# Fitting a nanobody to a peptidylprolyl isomerase

How does a binder cover greasy side chains while satisfying the polar groups around them? This site on a peptidylprolyl isomerase from a Pseudobdellovibrionaceae bacterium poses that problem: its phenylalanines and leucines lie among histidines, serines, charged residues and loop backbone.

The target sequence: MNQPFKVFHILVKHEYEAQDVIKKIHEGMSFTQAAIKFSTCSSARDGGALGSYKPGRFVETFDEAVTVMPMDTISPPIRTQFGFHIILKK

The starting nanobody: QVQLQESGGGLVQAGGSLRLSCAASGTIEGILLWGWYRQAPGKEREFVATISNVDDTDYADSVKGRFTISRDNAKNTVYLQMNSLKPEDTAVYYCAVSLFPARPRVESMDYWGQGTQVTVSS

Here is the predicted structure of the unmutated complex.
């Protein structure tokens, strides 16, 4: 059964930046705080919120990652034409 | 809120060149994708070219090698250099942007310009 879910992300320019952010989250920084502090996307102001998932809205590599990842987890760095994303699915 | 203003359209003979410009204003710091789309009479609006916030470009097959998208961050302007123009390039050309990591589909663009007419005569 598919449940509606919300998508969040942190966008950074380089992979090493994404790895650093993941490390900080692993060490206790909340995803929301990390998004506000590090993300280059305008969604940073809203803790990285991108809204409810809609099929076909996001670029293919981002969409593929979102659909397969578990709820309440963060992704590894996901490369797109925009940079590197850390994705959270709630 | 993003406002887009296209310019540079006009009438040109086949084989000629035009350069389109699209100036962005408003809350432009969040733009992830700039794009050019076109719509010929009686046809659906179609993808032409995109450039991302990290200057990654993509082109429709019908324009590869002839058109070049670029941007000038200091002027918040995106350009479409159109060379070797053909009558089938005749269309209204639209600038569009997305604030999300969007596919370059018409349905995924957040803001649109009003369009500029390009007419290529043979």
């Amino acid at each position: 059964m598919n449940q509606p879910f919300k998508v969040f992300h942190i966008l950074v320019k380089h992979e090493y930046e994404a790895q650093d952010v993941i490390k900080k989250i692993h060490e206790g920084m909340s995803f929301t705080q990390a998004a506000i502090k590090f993300s280059t996307c305008s969604s940073a102001r809203d803790g990285g919120a991108l809204g409810s998932y809609k099929p076909g809205r996001f670029v293919e590599t981002f969409d593929e990652a979102v659909t397969v990842m578990p709820m309440d987890t963060i992704s590894p760095p996901i490369r797109t034409q925009f940079g590197f994303h850390i994705i959270l699915k709630k | 809120q993003v406002q887009l203003q296209e310019s540079g359209g006009g009438l040109v003979q086949a084989g000629g060149s035009l350069r389109l410009s699209c100036a962005a204003s408003g809350t432009i710091e969040g733009i992830l994708l700039w794009g050019w789309y076109r719509q010929a009479p009686g046809k659906e609006r179609e993808f032409v070219a995109t450039i991302s916030n990290v200057d990654d470009t993509d082109y429709a097959d019908s324009v590869k090698g002839r058109f070049t998208i670029s941007r000038d961050n200091a002027k918040n302007t995106v350009y479409l250099q159109m060379n070797s123009l053909k009558p089938e390039d005749t269309a209204v050309y639209y600038c569009a942007v997305s604030l999300f990591p969007a596919r370059p589909r018409v349905e995924s663009m957040d803001y649109w310009g009003q369009g500029t007419q390009v007419t290529v005569s043979s």

All structures and binding changes here are computed predictions, not measurements. Residues are numbered sequentially along each chain, without an antibody numbering scheme. Each design edits the best sequence so far, called the working design, within its binding loops, CDR1, CDR2 and CDR3.

## 1. Phe100Pro

In the binder's CDR3, Phe100 rests against target Arg57. Does Phe100Pro cost any binding?

Yes, predicted binding falls sharply, and the edit is dropped. No reliable pose emerges. Proline removes the aromatic ring and restricts the backbone, either of which could unsettle the loop.

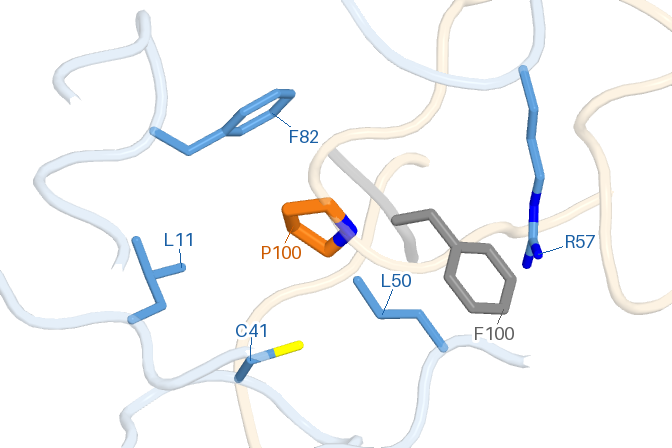
Phe100Pro, with the old side chain gray, the new one orange, and target residues including Leu50 and Arg57 blue. Only one of the repeated predictions is pictured each time, with dashes for its possible hydrogen bonds; the text counts only contacts that most of the models share.

## 2. Pro101Arg

Binder Pro101 in CDR3 nestles among target His9, Leu50, Phe58, Phe62, Phe82 and His85, and shares a backbone hydrogen bond with Val59. Where does Pro101Arg land relative to the working design?

Far below it in predicted binding, so proline stays. The variant cannot be placed with confidence. A long, charged side chain probably fits poorly in this largely aromatic pocket.

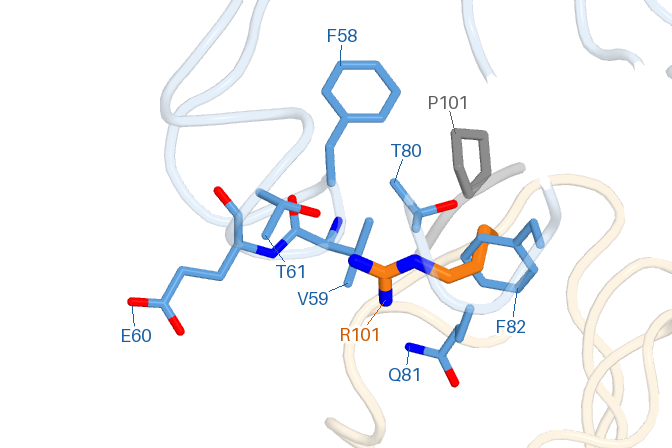
Pro101Arg, laid onto the earlier pose, near target Phe58, Val59 and Phe82.

## 3. Ala102Ile

Binder Ala102 in CDR3 only grazes target Arg57, Phe58, Val59 and Phe82. Is Ala102Ile an improvement or a regression?

Neither; it is predicted to perform on par and is not kept. Isoleucine leans on target Arg57 while binder Phe100 loses that contact, so gain and loss may cancel.

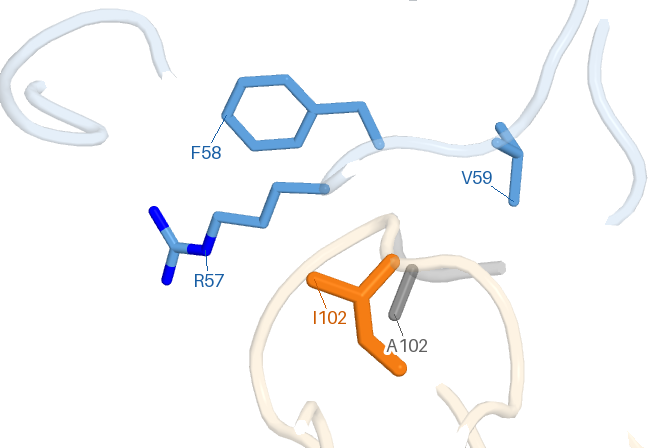
Ala102Ile beside target Arg57, Phe58 and Val59.

## 4. Asn53Phe

In the binder's CDR2, Asn53 lies against target Phe82 and hydrogen-bonds to its backbone. Is Asn53Phe harmful or helpful?

Harmful, the prediction suggests, so asparagine stays. The pose is uncertain, but replacing a small polar amide with a bulky ring may disturb the fit against this target loop.

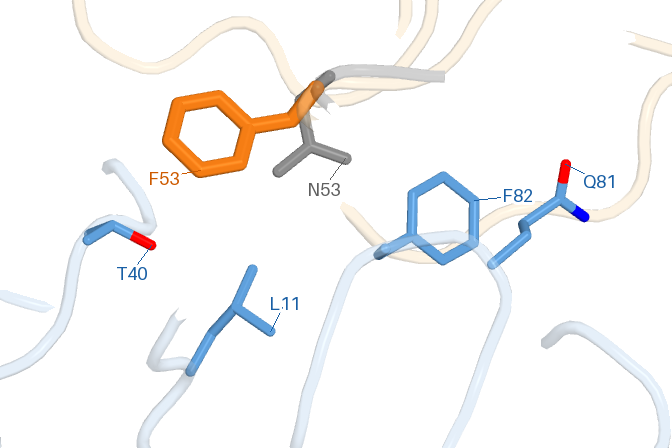
Asn53Phe near target Leu11, Thr40, Gln81 and Phe82.

## 5. Val54Leu

Binder Val54 in CDR2 scarcely reaches target Gln81 and Phe82. Is it fair to say that Val54Leu outperforms the working design?

It is, by a large predicted margin, and this becomes the working design. Leucine settles against target Phe82. Its extra reach probably buries more of that ring away from water.

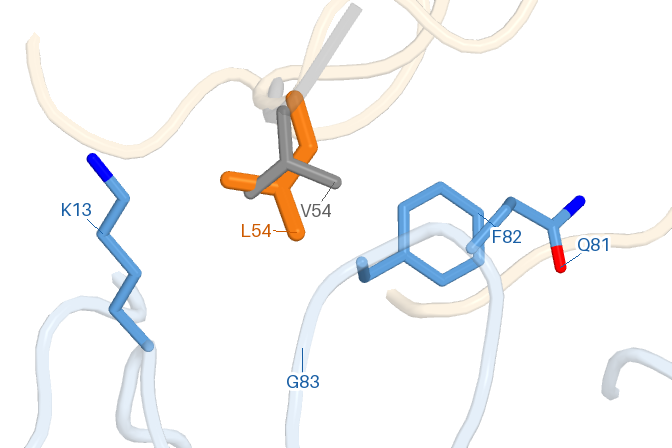
Val54Leu near target Lys13, Gln81 and Phe82.

## 6. Leu32Arg/Leu99Pro

Binder Leu32 in CDR1 contacts target Leu11 and Phe82, while binder Leu99 in CDR3 brushes target Cys41 and Ser42. Does Leu32Arg/Leu99Pro cost any binding?

Yes, much of the predicted binding is lost, and both edits are dropped. No dependable pose is found. Charge on a greasy patch or a constrained CDR3 could be responsible, but the pair does not separate them.

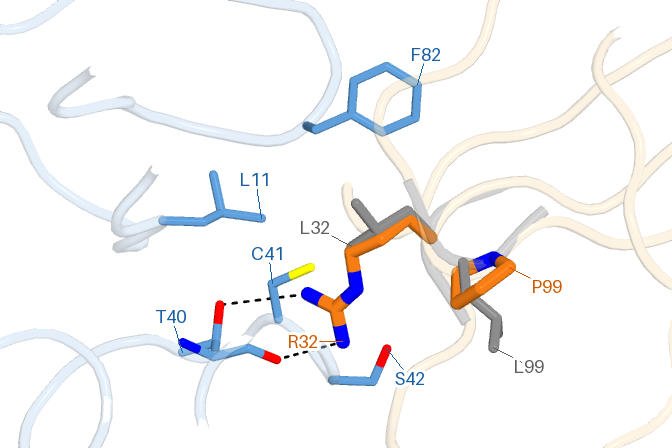
Leu32Arg/Leu99Pro near target Leu11, Cys41, Ser42 and Phe82.

## 7. Leu32Phe

Binder Leu32 again starts against target Leu11 and Phe82. Where does Leu32Phe land relative to the working design?

Far below it in the prediction, so leucine stays. The pose is unresolved. Both side chains are hydrophobic, which suggests that size and shape also matter here.

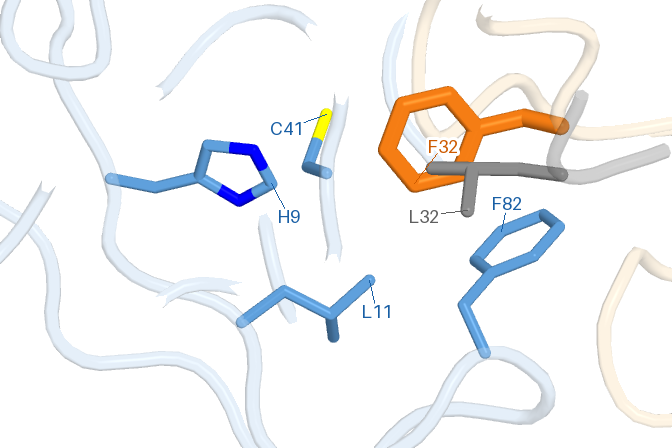
Leu32Phe near target His9, Leu11, Cys41 and Phe82.

## 8. Asp56Ser/Arg103Thr

Binder Asp56 in CDR2 touches target Gln81. Binder Arg103 in CDR3 lies along target Gly56, Phe58, Val59 and Glu60, hydrogen-bonding to that stretch's backbone and forming a salt bridge with Asp63. Is Asp56Ser/Arg103Thr an improvement or a regression?

Neither; modelled binding is about level, and the pair is not kept. Serine hardly meets target Gln81. Threonine loses the salt bridge but touches target Phe58 and bonds backbone to backbone with Arg57. The salt bridge may be dispensable, though the edits could offset each other.

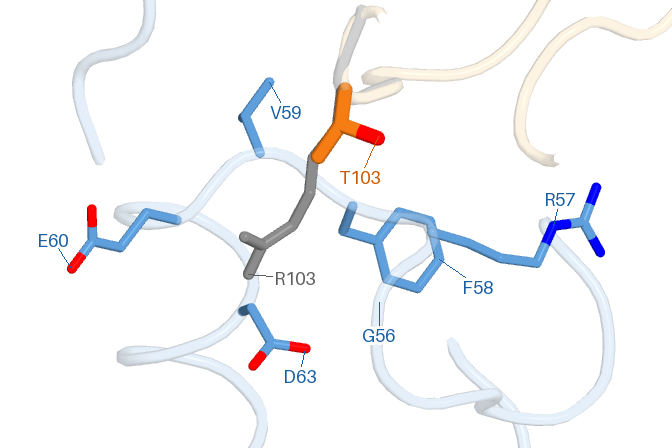
Arg103Thr beside target Arg57, Phe58 and Asp63.

## 9. Asn53Tyr

Binder Asn53 holds target Phe82 through packing and a hydrogen bond to its backbone. Is Asn53Tyr harmful or helpful?

Very harmful, by the prediction, and it is discarded. Tyrosine keeps both interactions, reaches target Leu11 and hydrogen-bonds to Thr40, so the contacts do not explain the loss. As with phenylalanine, the ring may be too bulky.

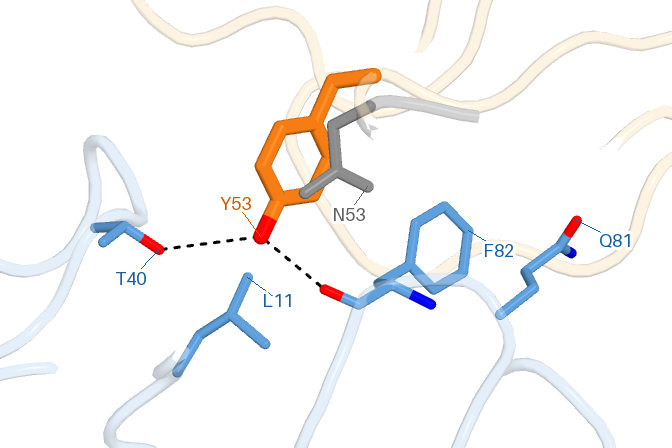
Asn53Tyr near target Leu11, Thr40 and Phe82.

## 10. Phe100Leu

Binder Phe100 now rests on target Arg57 and Phe58. Is it fair to say that Phe100Leu outperforms the working design?

No; predicted performance is on par, and phenylalanine stays. Leucine touches only target Phe58, and binder Arg105 loses its hydrogen bond to the target's Gly56 backbone. An aromatic ring seems optional here.

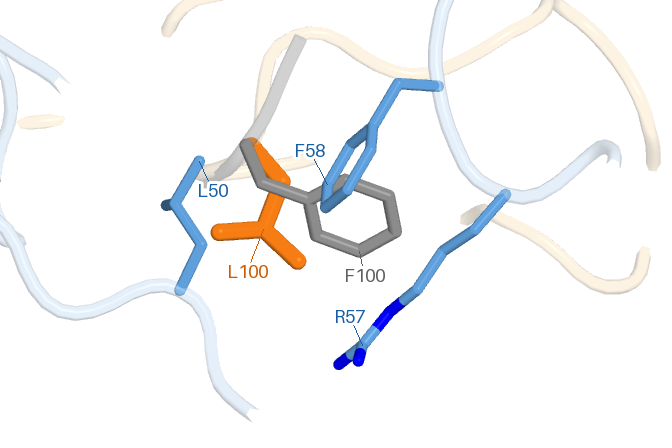
Phe100Leu beside target Leu50, Arg57 and Phe58.

## 11. Ser52Pro

Binder Ser52 in CDR2 sits against target Gln81 and Phe82, hydrogen-bonding to the Gln81 backbone. Does Ser52Pro cost any binding?

Yes, the predicted loss is large, so serine stays. Proline keeps the packing but lacks the hydrogen bond. Binder Asp55 takes over from Asp56 against target Gln81 and adds a backbone bond, suggesting a loop rearrangement that fails to compensate.

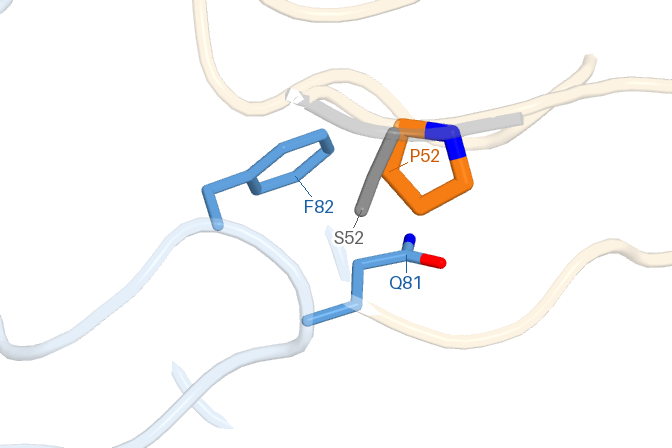
Ser52Pro beside target Gln81 and Phe82.

## 12. Glu29Arg

Binder Glu29 in CDR1 just skims target Ser42. Where does Glu29Arg land relative to the working design?

On par in computed binding, and it is not kept. Arginine finds no lasting target contact, although binder Asp110 gains a salt bridge with target Arg57. The position is probably too peripheral for its charge to matter much.

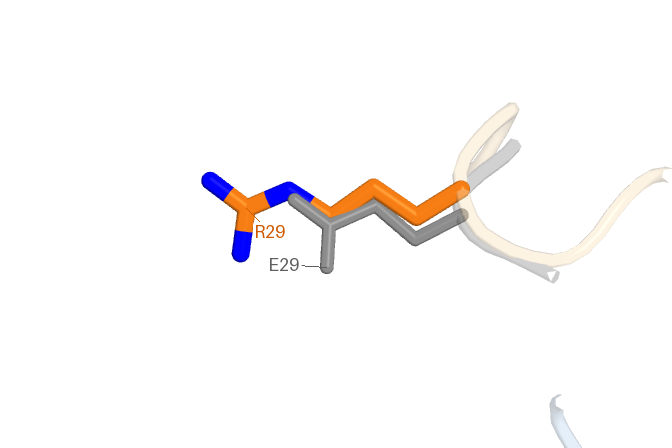
Glu29Arg, with no target residue close enough to draw.

## 13. Arg103Tyr

Binder Arg103 hydrogen-bonds to the backbone of target Gly56 and Phe58, lies along Val59 and Glu60, and pairs with Asp63. Is Arg103Tyr an improvement or a regression?

A predicted regression, so arginine stays. Tyrosine touches target Val59 and shares a backbone bond with Arg57. Threonine also lacks the salt bridge without an evident penalty, so the rigid ring's fit is a likelier cause than lost charge.

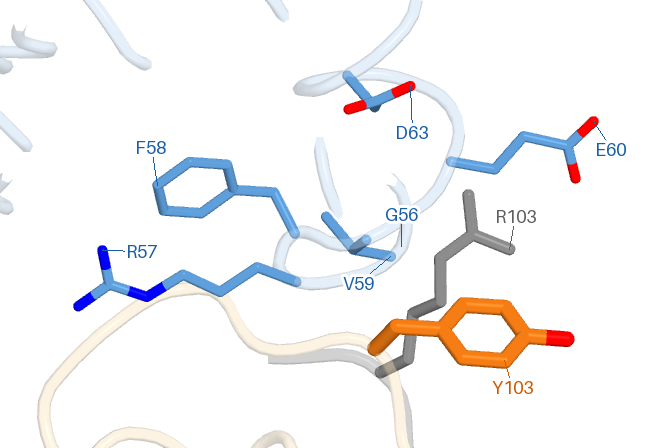
Arg103Tyr beside target Arg57, Val59 and Asp63.

## 14. Leu32Glu/Ser52Glu

Binder Leu32 covers target Leu11 and Phe82, while binder Ser52 engages target Gln81 and Phe82. Is Leu32Glu/Ser52Glu harmful or helpful?

Strongly harmful in the prediction, and neither edit is kept. No convincing pose results. Burying carboxylates near target Phe82 is probably costly, though either edit could dominate.

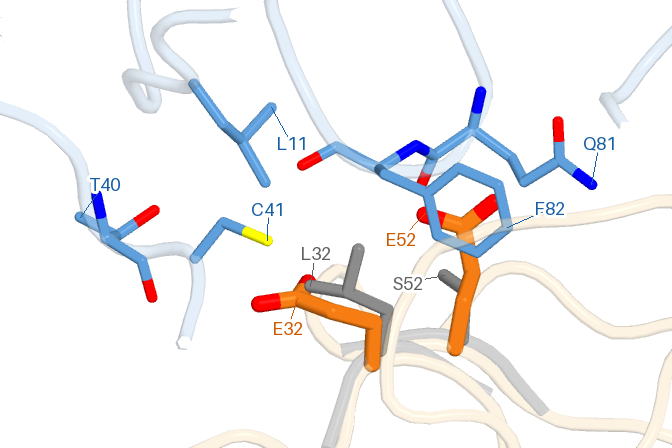
Leu32Glu/Ser52Glu, laid onto the earlier pose, near target Leu11, Gln81 and Phe82.

## 15. Phe100Ile/Arg103Glu

Binder Phe100 contacts target Arg57 and Phe58, while binder Arg103 follows the same target loop and pairs with Asp63. Is it fair to say that Phe100Ile/Arg103Glu outperforms the working design?

No; predicted binding is similar, and the working design stands. Isoleucine touches target Leu50, Arg57 and Phe58. Glutamate meets target Val59 and hydrogen-bonds to the backbone of Arg57 and Glu60. These contacts may make up for those lost with arginine.

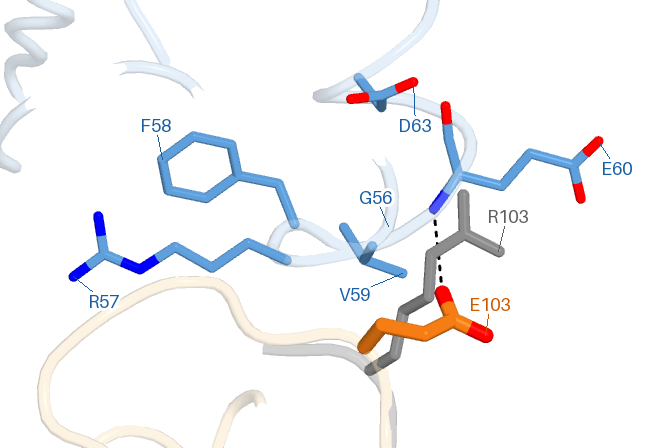
Arg103Glu beside target Arg57, Val59, Glu60 and Asp63.

## 16. Asp56Ile/Phe100Tyr

Binder Asp56 touches target Gln81, and binder Phe100 touches target Arg57 and Phe58. Does Asp56Ile/Phe100Tyr cost any binding?

No, it gains predicted binding, and both edits enter the working design. Each new residue keeps the same partners, so the contacts leave the gain unexplained. Shedding a charge at the interface or adding a hydroxyl might help, but neither edit is tested alone.

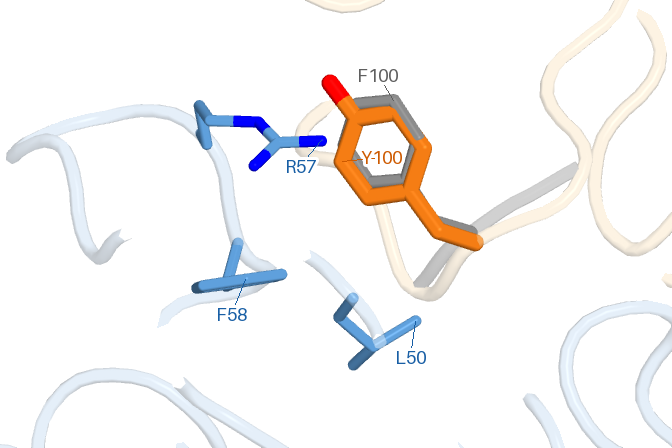
Phe100Tyr beside target Leu50, Arg57 and Phe58.

## 17. Ala102Tyr

Binder Ala102 still makes only glancing contact with target Arg57, Phe58, Val59 and Phe82. Where does Ala102Tyr land relative to the working design?

Above it in predicted binding, and the edit is kept. Tyr102 lies against target Arg57 and Phe58, while binder Tyr100 leaves them for target Ser42 and Ser43. Binder Ser108 loses its hydrogen bond to the target's Arg57 backbone. Unlike with Ala102Ile, the displaced neighbor finds new partners, which may explain the gain, although the working design has also changed since then.

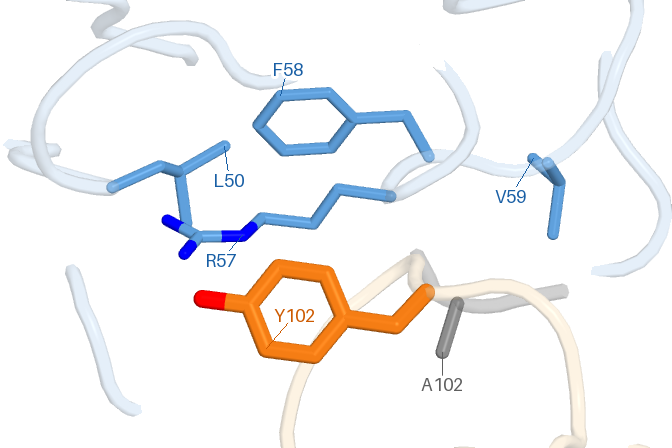
Ala102Tyr near target Leu50, Arg57, Phe58 and Val59.

## What this target wants from a binder

The best design overall is Val54Leu/Asp56Ile/Phe100Tyr/Ala102Tyr. It is predicted to bind far better than the start, with a confidently modelled interface.

Its sequence: QVQLQESGGGLVQAGGSLRLSCAASGTIEGILLWGWYRQAPGKEREFVATISNLDITDYADSVKGRFTISRDNAKNTVYLQMNSLKPEDTAVYYCAVSLYPYRPRVESMDYWGQGTQVTVSS

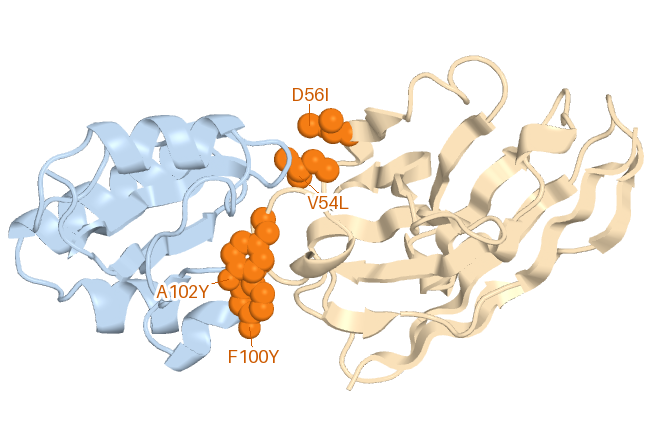
The final complex, with the target pale blue, the binder pale orange and the changed side chains as orange spheres.

The predictions favor a proline at binder position 101, seated among target His9, Leu50, Phe62, Phe82 and His85 and bonded to the Val59 backbone. Around target Gln81 and Phe82, they favor leucines at binder positions 32 and 54, alongside the unedited Leu33, with small polar Ser52 and Asn53 hydrogen-bonding to the target backbone.

Elsewhere on the binder, they favor tyrosine at 102 over target Arg57 and Phe58, and Ile56 with Tyr100 as a pair. Position 100 also accepts aliphatic side chains. Arg103 follows the target backbone, but its charge appears optional: threonine and glutamate are tolerated in paired edits, and the final model lacks the salt bridge.

The predictions argue against proline at binder positions 52 and 100, arginine at 101, and the aromatic replacements tried at 32, 53 and 103. Charge at 32 also looks unfavorable, though that evidence comes only from paired edits.